# Designing a nanobody against a BFN domain-containing protein

The target is a BFN domain-containing protein from unclassified Armatimonadota.

Target sequence: MGELVEVQVEGVFAAENNGNISRFVLVTDGERRLPIMIGPYEASAISLALEGTHPDRPMTHDLLRNIVDKLGATLTRVVIDDLWNGTYYAKLYFRTDKEEMEIDSRPSDAIALSIRFGSTILVSDGILETGLEE

Starting nanobody, numbered sequentially: QVQLVESGGGLVQVGGSLRLSCVVSGSDHVLLMMGWYRQAPGKRREMVADILVFGKAYYAGSVKGRFTISRDNAKKTSYLQMNNVKPEDTGVYYCRLTDEGIYWGQGTQVTVSS

A model of the two together, with the target as the first chain:
């Protein structure tokens, strides 16, 4: 595991090529950028959180936040530190009074939750610099 | 198979200009972000410039105002215009593509001489 760098979400974007729509979230350390491909539902979840929009009924990531809150835990940080076969991997770090727990996640879900909790998003420096981390 | 081919490297005098090109072949997908990185001997590879599919560009502080990145989406090509070059700009310049994966060119040498 290489050095970790804090990033912020710059935005969610869509681009079209030959009728196909690709959606991505863009993260940045202020100088470098990393586009992460996401699905349409994850794009919506991230966009709603960035806008501060709260639907009448909780969406999946709102429900997850509520469950974590009810269980007395919080999301302290997310780490995106692995790229294999074109797929980024993330880890969620939750804390209770007595312990920290690590849970594997898709980067899209990790980002959607991090915005809702106000948690730090970390990316390995190797992924930002070379795009590979073994 | 995605391939990136750089061209335009070489020797350039301090204060001079050089234009690098990178042509992408083998991708049928949106080229989300194209970029240029550089590496001097014994140093880490560093970001120089990135450009999104929409044309929004980002630059390292050390090259801002001197270098310009652009892209031609129809030709699947990115360009790095290097103006007012300095000795610290010497290094191997690598083209980078981010779409469904991250891809690199073989690199092209730029040497700035006085």

All structures and binding outcomes here are computed predictions, not measurements.

## 1. D50G and L52K

In the binder's CDR2, Asp50 grazes target Arg33 and Leu52 packs against target Leu26. What happens with glycine and lysine in their places?

Result: A large loss is predicted, with no reliable pose. Lysine's charge may suit a leucine neighbor poorly, and glycine may loosen the strand.

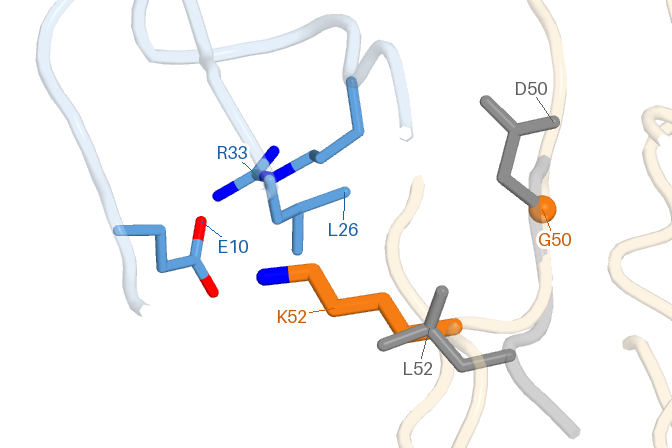
L52K and D50G overlaid on the parent's pose near target Glu10, Leu26 and Arg33, with old side chains gray, new ones orange and target residues blue. Each close-up shows one of several predicted models, with close polar atoms joined by dashes; only those that persist from model to model count as bonds in the text.

## 2. D50Y and R96N

Binder Asp50 lies beside target Arg33, while Arg96 in CDR3 hydrogen-bonds to the backbone of target Leu128. How do tyrosine and asparagine compare?

Result: The pair is expected to hurt badly, and the binder cannot be placed confidently. Tyrosine may crowd the site, or asparagine may lack arginine's reach.

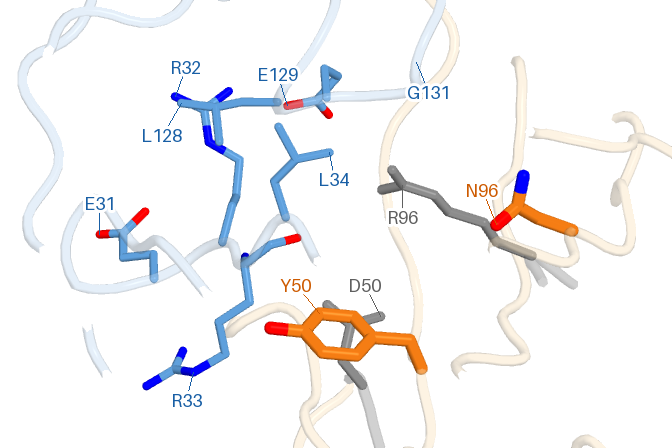
D50Y and R96N near target Arg33, Leu128 and Glu129.

## 3. Y58L and R96G

Tyr58 in CDR2 hydrogen-bonds to target Glu10 and packs against it and Arg33. What if it becomes leucine while Arg96, bonded to target Leu128, becomes glycine?

Result: Predicted binding falls sharply, and no dependable pose emerges. Losing either the aromatic ring or the long arginine side chain could be responsible.

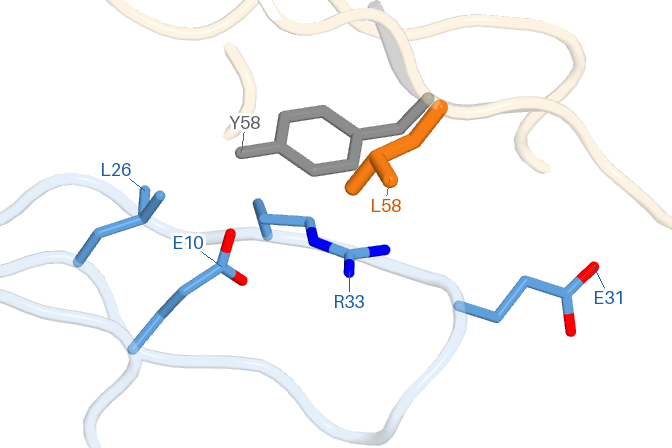
Y58L overlaid on the parent's pose near target Glu10 and Arg33.

## 4. R96K and T98L

In CDR3, Arg96 reaches the backbone of target Leu128, and Thr98 rests on target Pro35. What follows from lysine and leucine here?

Result: This is a large predicted loss, with an uncertain pose. Keeping the positive charge is not enough in this pairing. Arginine's shape may matter, or leucine may be too bulky.

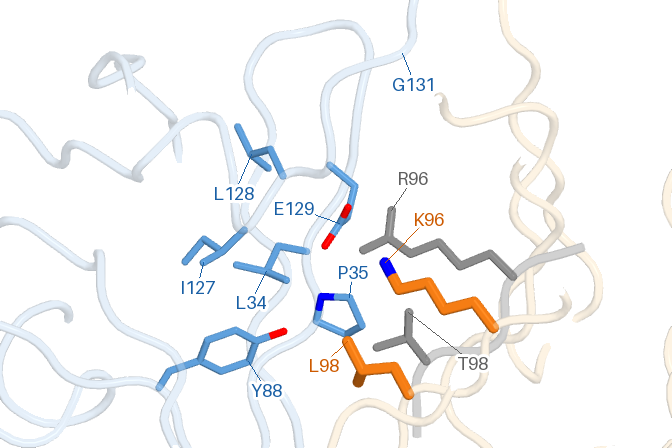
R96K and T98L near target Pro35, Leu128 and Glu129.

## 5. L32I and I102M

Leu32 in CDR1 packs against target Phe24, Pro35 and Met37, and Ile102 in CDR3 against target Gly131. What do these hydrophobic swaps do?

Result: They are expected to help, and this variant becomes the parent. Both residues keep their partners, so the contacts do not explain the gain, though a subtly better fit might. Arg96 loses its hydrogen bond to target Leu128, which suggests that bond is dispensable.

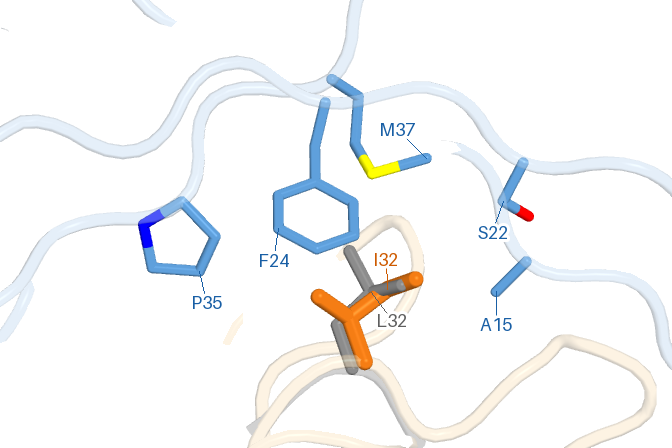
L32I near target Phe24, Pro35 and Met37.

## 6. R96Y and E100Q

Arg96 now only brushes target Arg33, Leu128 and Glu129, and its CDR3 neighbor Glu100 brushes target Ser22, Met37 and Gly86. How does the binder fare with both charges removed?

Result: A loss is predicted, so the parent stays. Tyr96 makes no lasting contact and Gln100 only grazes target Gly86. Binder Asp50 gains a salt bridge to target Arg33, apparently without compensating.

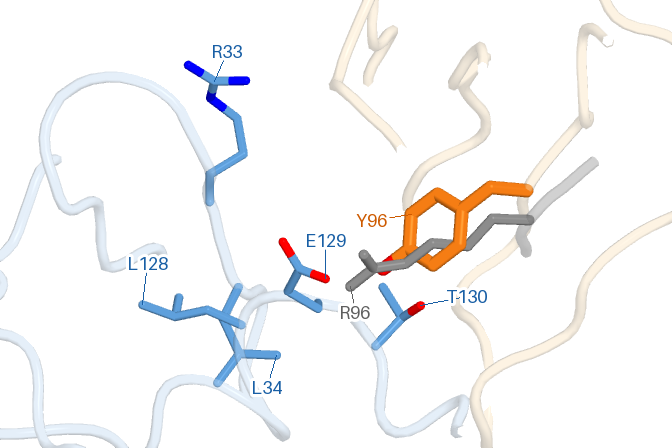
R96Y near target Arg33, Leu128 and Glu129.

## 7. V30P and Y58F

Val30 in CDR1 packs against target Ala15, Asn17 and Ser22, while Tyr58 contacts target Arg33 and hydrogen-bonds to Glu10. What comes of proline and phenylalanine?

Result: A predicted gain makes this the new parent. Pro30 adds target Glu16 to its partners, and binder Asp28 and His29 engage target Asn20. Phe58 stays on target Arg33 but leaves Glu10. Proline may hold CDR1 in a favorable shape, although neither mutation is tested alone.

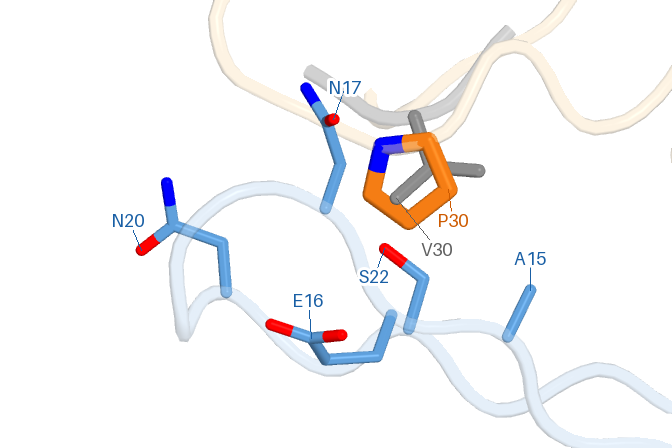
V30P near target Ala15, Glu16, Asn17, Asn20 and Ser22.

## 8. H29F and M102I

His29 in CDR1 rests on target Asn20, and Met102 now lies against target Leu83, Gly86 and Tyr88. What if they become phenylalanine and isoleucine?

Result: The change is expected to hurt considerably. Phe29 makes a backbone hydrogen bond to target Asn17, and Ile102 packs on target Tyr88 and Gly131. However, Asp28 loses its bond to target Asn20, and Pro30 leaves target Ala15 and Glu16. A displaced CDR1 may contribute.

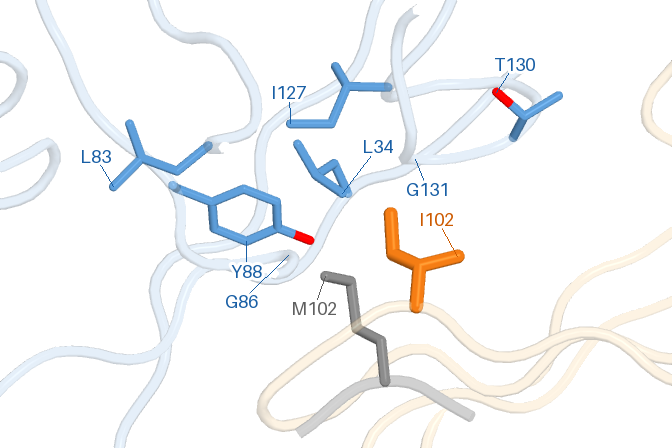
M102I near target Leu83, Gly86, Tyr88 and Gly131.

## 9. D28S and I32L

In CDR1, Asp28 forms backbone hydrogen bonds with target Asn17 and Asn20, while Ile32 packs against target Ser22, Phe24, Pro35 and Met37. How does serine perform alongside a return to leucine?

Result: The predicted loss is large. Ser28 has no stable contact, Leu32 retains only target Phe24 and Met37, and binder His29 and Pro30 also shed contacts. The original pair may help position the whole loop.

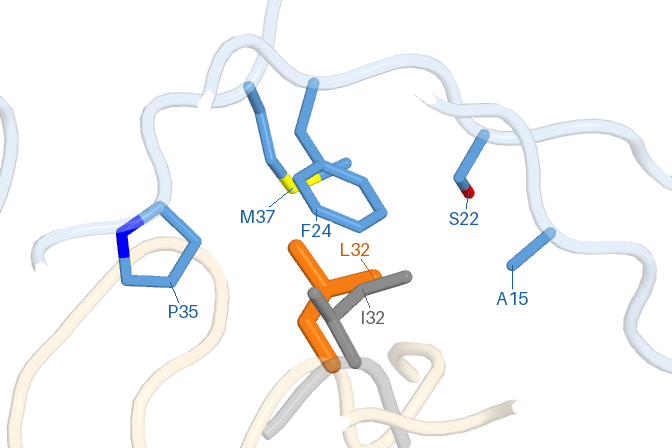
I32L near target Ser22, Phe24, Pro35 and Met37.

## 10. V53I and D99A

Val53 in CDR2 just reaches target Ala15, and Asp99 in CDR3 just reaches target Met37. What is the effect of isoleucine and alanine?

Result: Together they are expected to help, and both pass into the new parent. Ile53 packs against target Ala15, while Ala99 still only skims Met37. Binder Glu100 loses a hydrogen bond to target Ser22. The extra carbon may fill a gap, or removing a charge near methionine may be favorable.

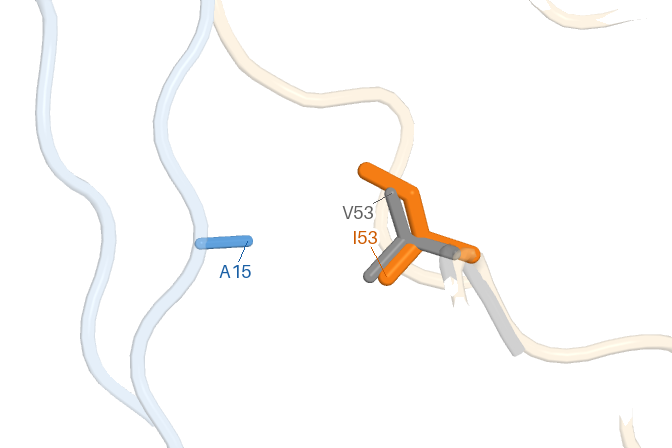
V53I beside target Ala15.

## 11. R96A and T98A

Arg96 now lightly touches target Tyr88 and Gly131, and Thr98 packs on target Pro35. What happens when both become alanine?

Result: A steep loss is predicted. Ala96 has no persistent contact, and Ala98 scarcely reaches target Pro35. Binder framework residues Arg44, Glu46 and Met47 lose contacts with target Glu129 or Thr130, suggesting that one or both of the trimmed side chains help seat the binder.

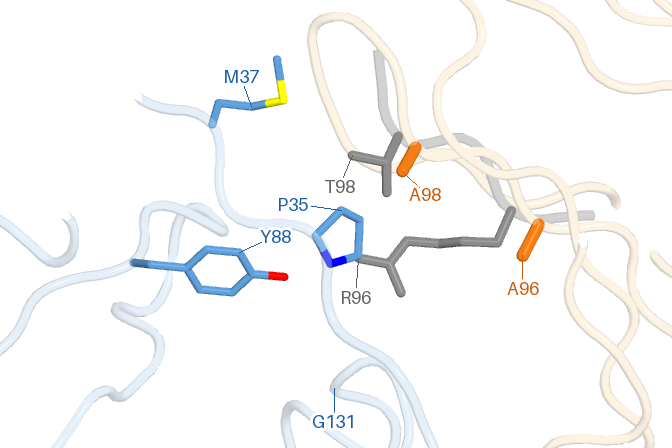
T98A and R96A near target Pro35, Met37, Tyr88 and Gly131.

## 12. M33L and Y59R

Met33 in CDR1 packs on target Pro35, while Tyr59 in CDR2 grazes target Glu31. How do leucine and arginine fare?

Result: They are expected to hurt substantially. Leu33 keeps the proline contact, but Arg59 forms no steady pairing with the glutamate. Binder Arg44 and Arg45 lose packing near the target's C-terminus. The local contacts leave the size of the loss unexplained.

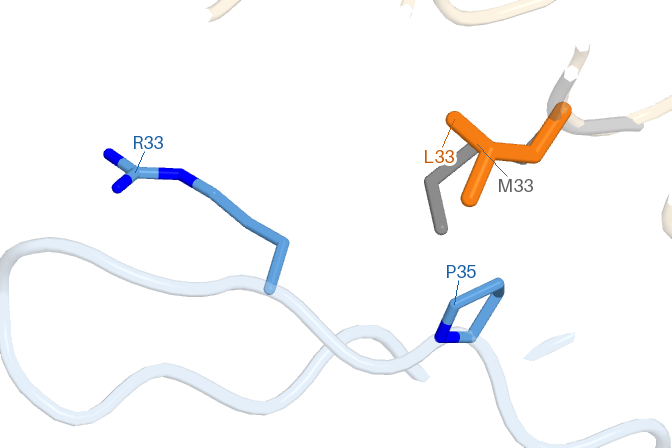
M33L near target Arg33 and Pro35.

## 13. H29F and M102I

In the current parent, His29 touches target Asn20, and Met102 touches target Gly86 and Tyr88. What do phenylalanine and isoleucine do in this background?

Result: Again there is a predicted loss, this time moderate. Phe29 only skims target Asn17, Asn20 and Ser22, while Ile102 packs on target Leu83 and Tyr88. Phenylalanine may suit this polar patch poorly, or isoleucine may lack methionine's useful flexibility.

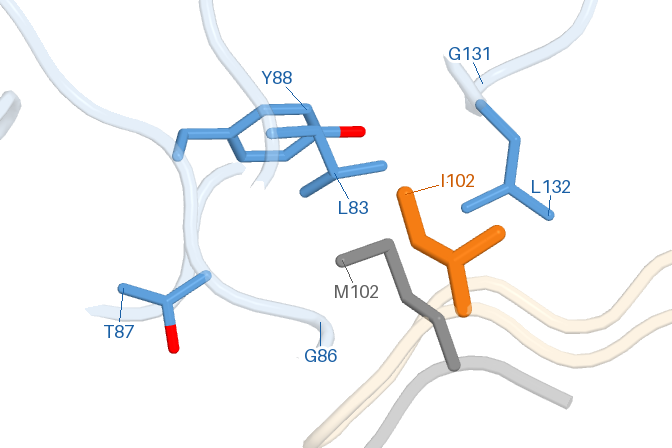
M102I near target Leu83, Gly86 and Tyr88.

## 14. F54I and F58Q

In CDR2, Phe54 packs against target Phe13, and Phe58 against target Arg33. What follows when the rings give way to isoleucine and glutamine?

Result: Predicted binding drops markedly. Both partners are retained, and Gln58 adds a hydrogen bond to the backbone of target Glu31, but binder Arg44 loses packing on target Glu129 and Thr130. Flat rings may fit phenylalanine and arginine better than these replacements do.

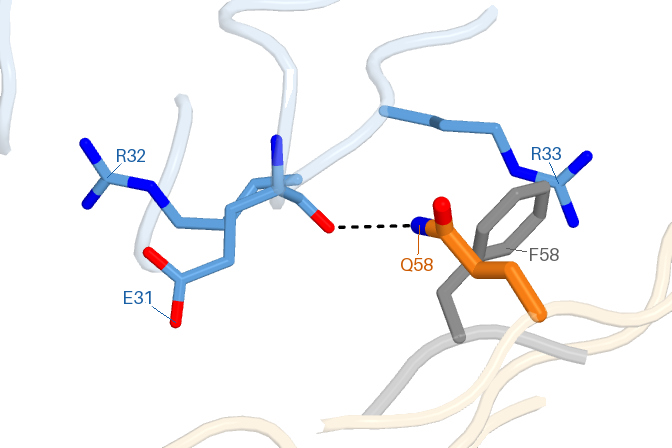
F58Q near target Glu31, Arg32 and Arg33.

## 15. F54L and R96P

Phe54 sits against target Phe13, and Arg96 brushes target Tyr88 and Gly131. How does the binder respond to leucine and proline?

Result: The predicted loss is severe, with no trustworthy pose. Proline may distort the strand entering CDR3, and leucine may be a poor substitute for the ring.

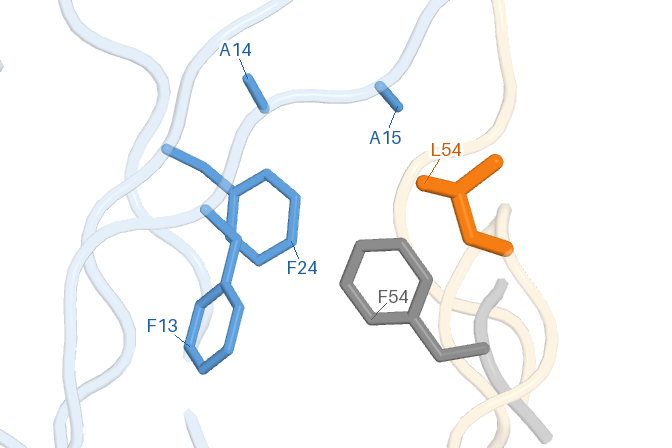
F54L near target Phe13, Ala14, Ala15 and Phe24.

## What the target wants from a binder

The best design is variant 10, which carries V30P, L32I, V53I, Y58F, D99A and I102M. It has a confidently modelled interface and is predicted to bind far better than the starting nanobody.

Final sequence: QVQLVESGGGLVQVGGSLRLSCVVSGSDHPLIMMGWYRQAPGKRREMVADILIFGKAFYAGSVKGRFTISRDNAKKTSYLQMNNVKPEDTGVYYCRLTAEGMYWGQGTQVTVSS

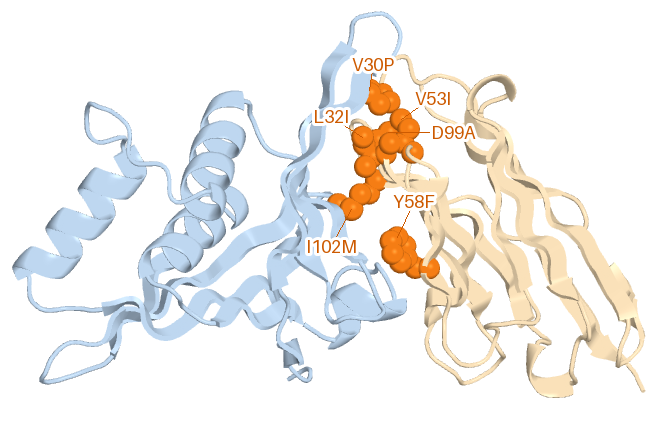
The final complex, with the target pale blue, the binder pale orange and side chains that differ from the start as orange spheres.

Because mutations came in pairs, individual preferences remain inferences. In CDR1, the predictions favor Asp28, polar His29 and rigid Pro30 against the target's Ala15–Ser22 stretch. Hydrophobic Ile32 covers target Phe24 and Met37, and Met33 meets target Pro35.

In CDR2, they favor aliphatic Leu52 and Ile53 against target Leu26 and Ala15, and aromatic rings at 54 and 58 against target Phe13 and Arg33. In CDR3, they favor compact Thr98 on target Pro35, uncharged Ala99, and flexible Met102 beside target Gly86 and Tyr88.

The framework holds the target's C-terminal region. Binder Arg44 forms a salt bridge with target Asp125, Met47 makes a backbone hydrogen bond with target Glu129, and Tyr37, Arg45 and Trp104 pack along target Thr130–Leu132.

The predictions discourage removing the CDR2 rings, combining H29F with M102I, and replacing Asp50 or Arg96. Despite Arg96's sparse final contacts, every variant that changes it is a predicted loss.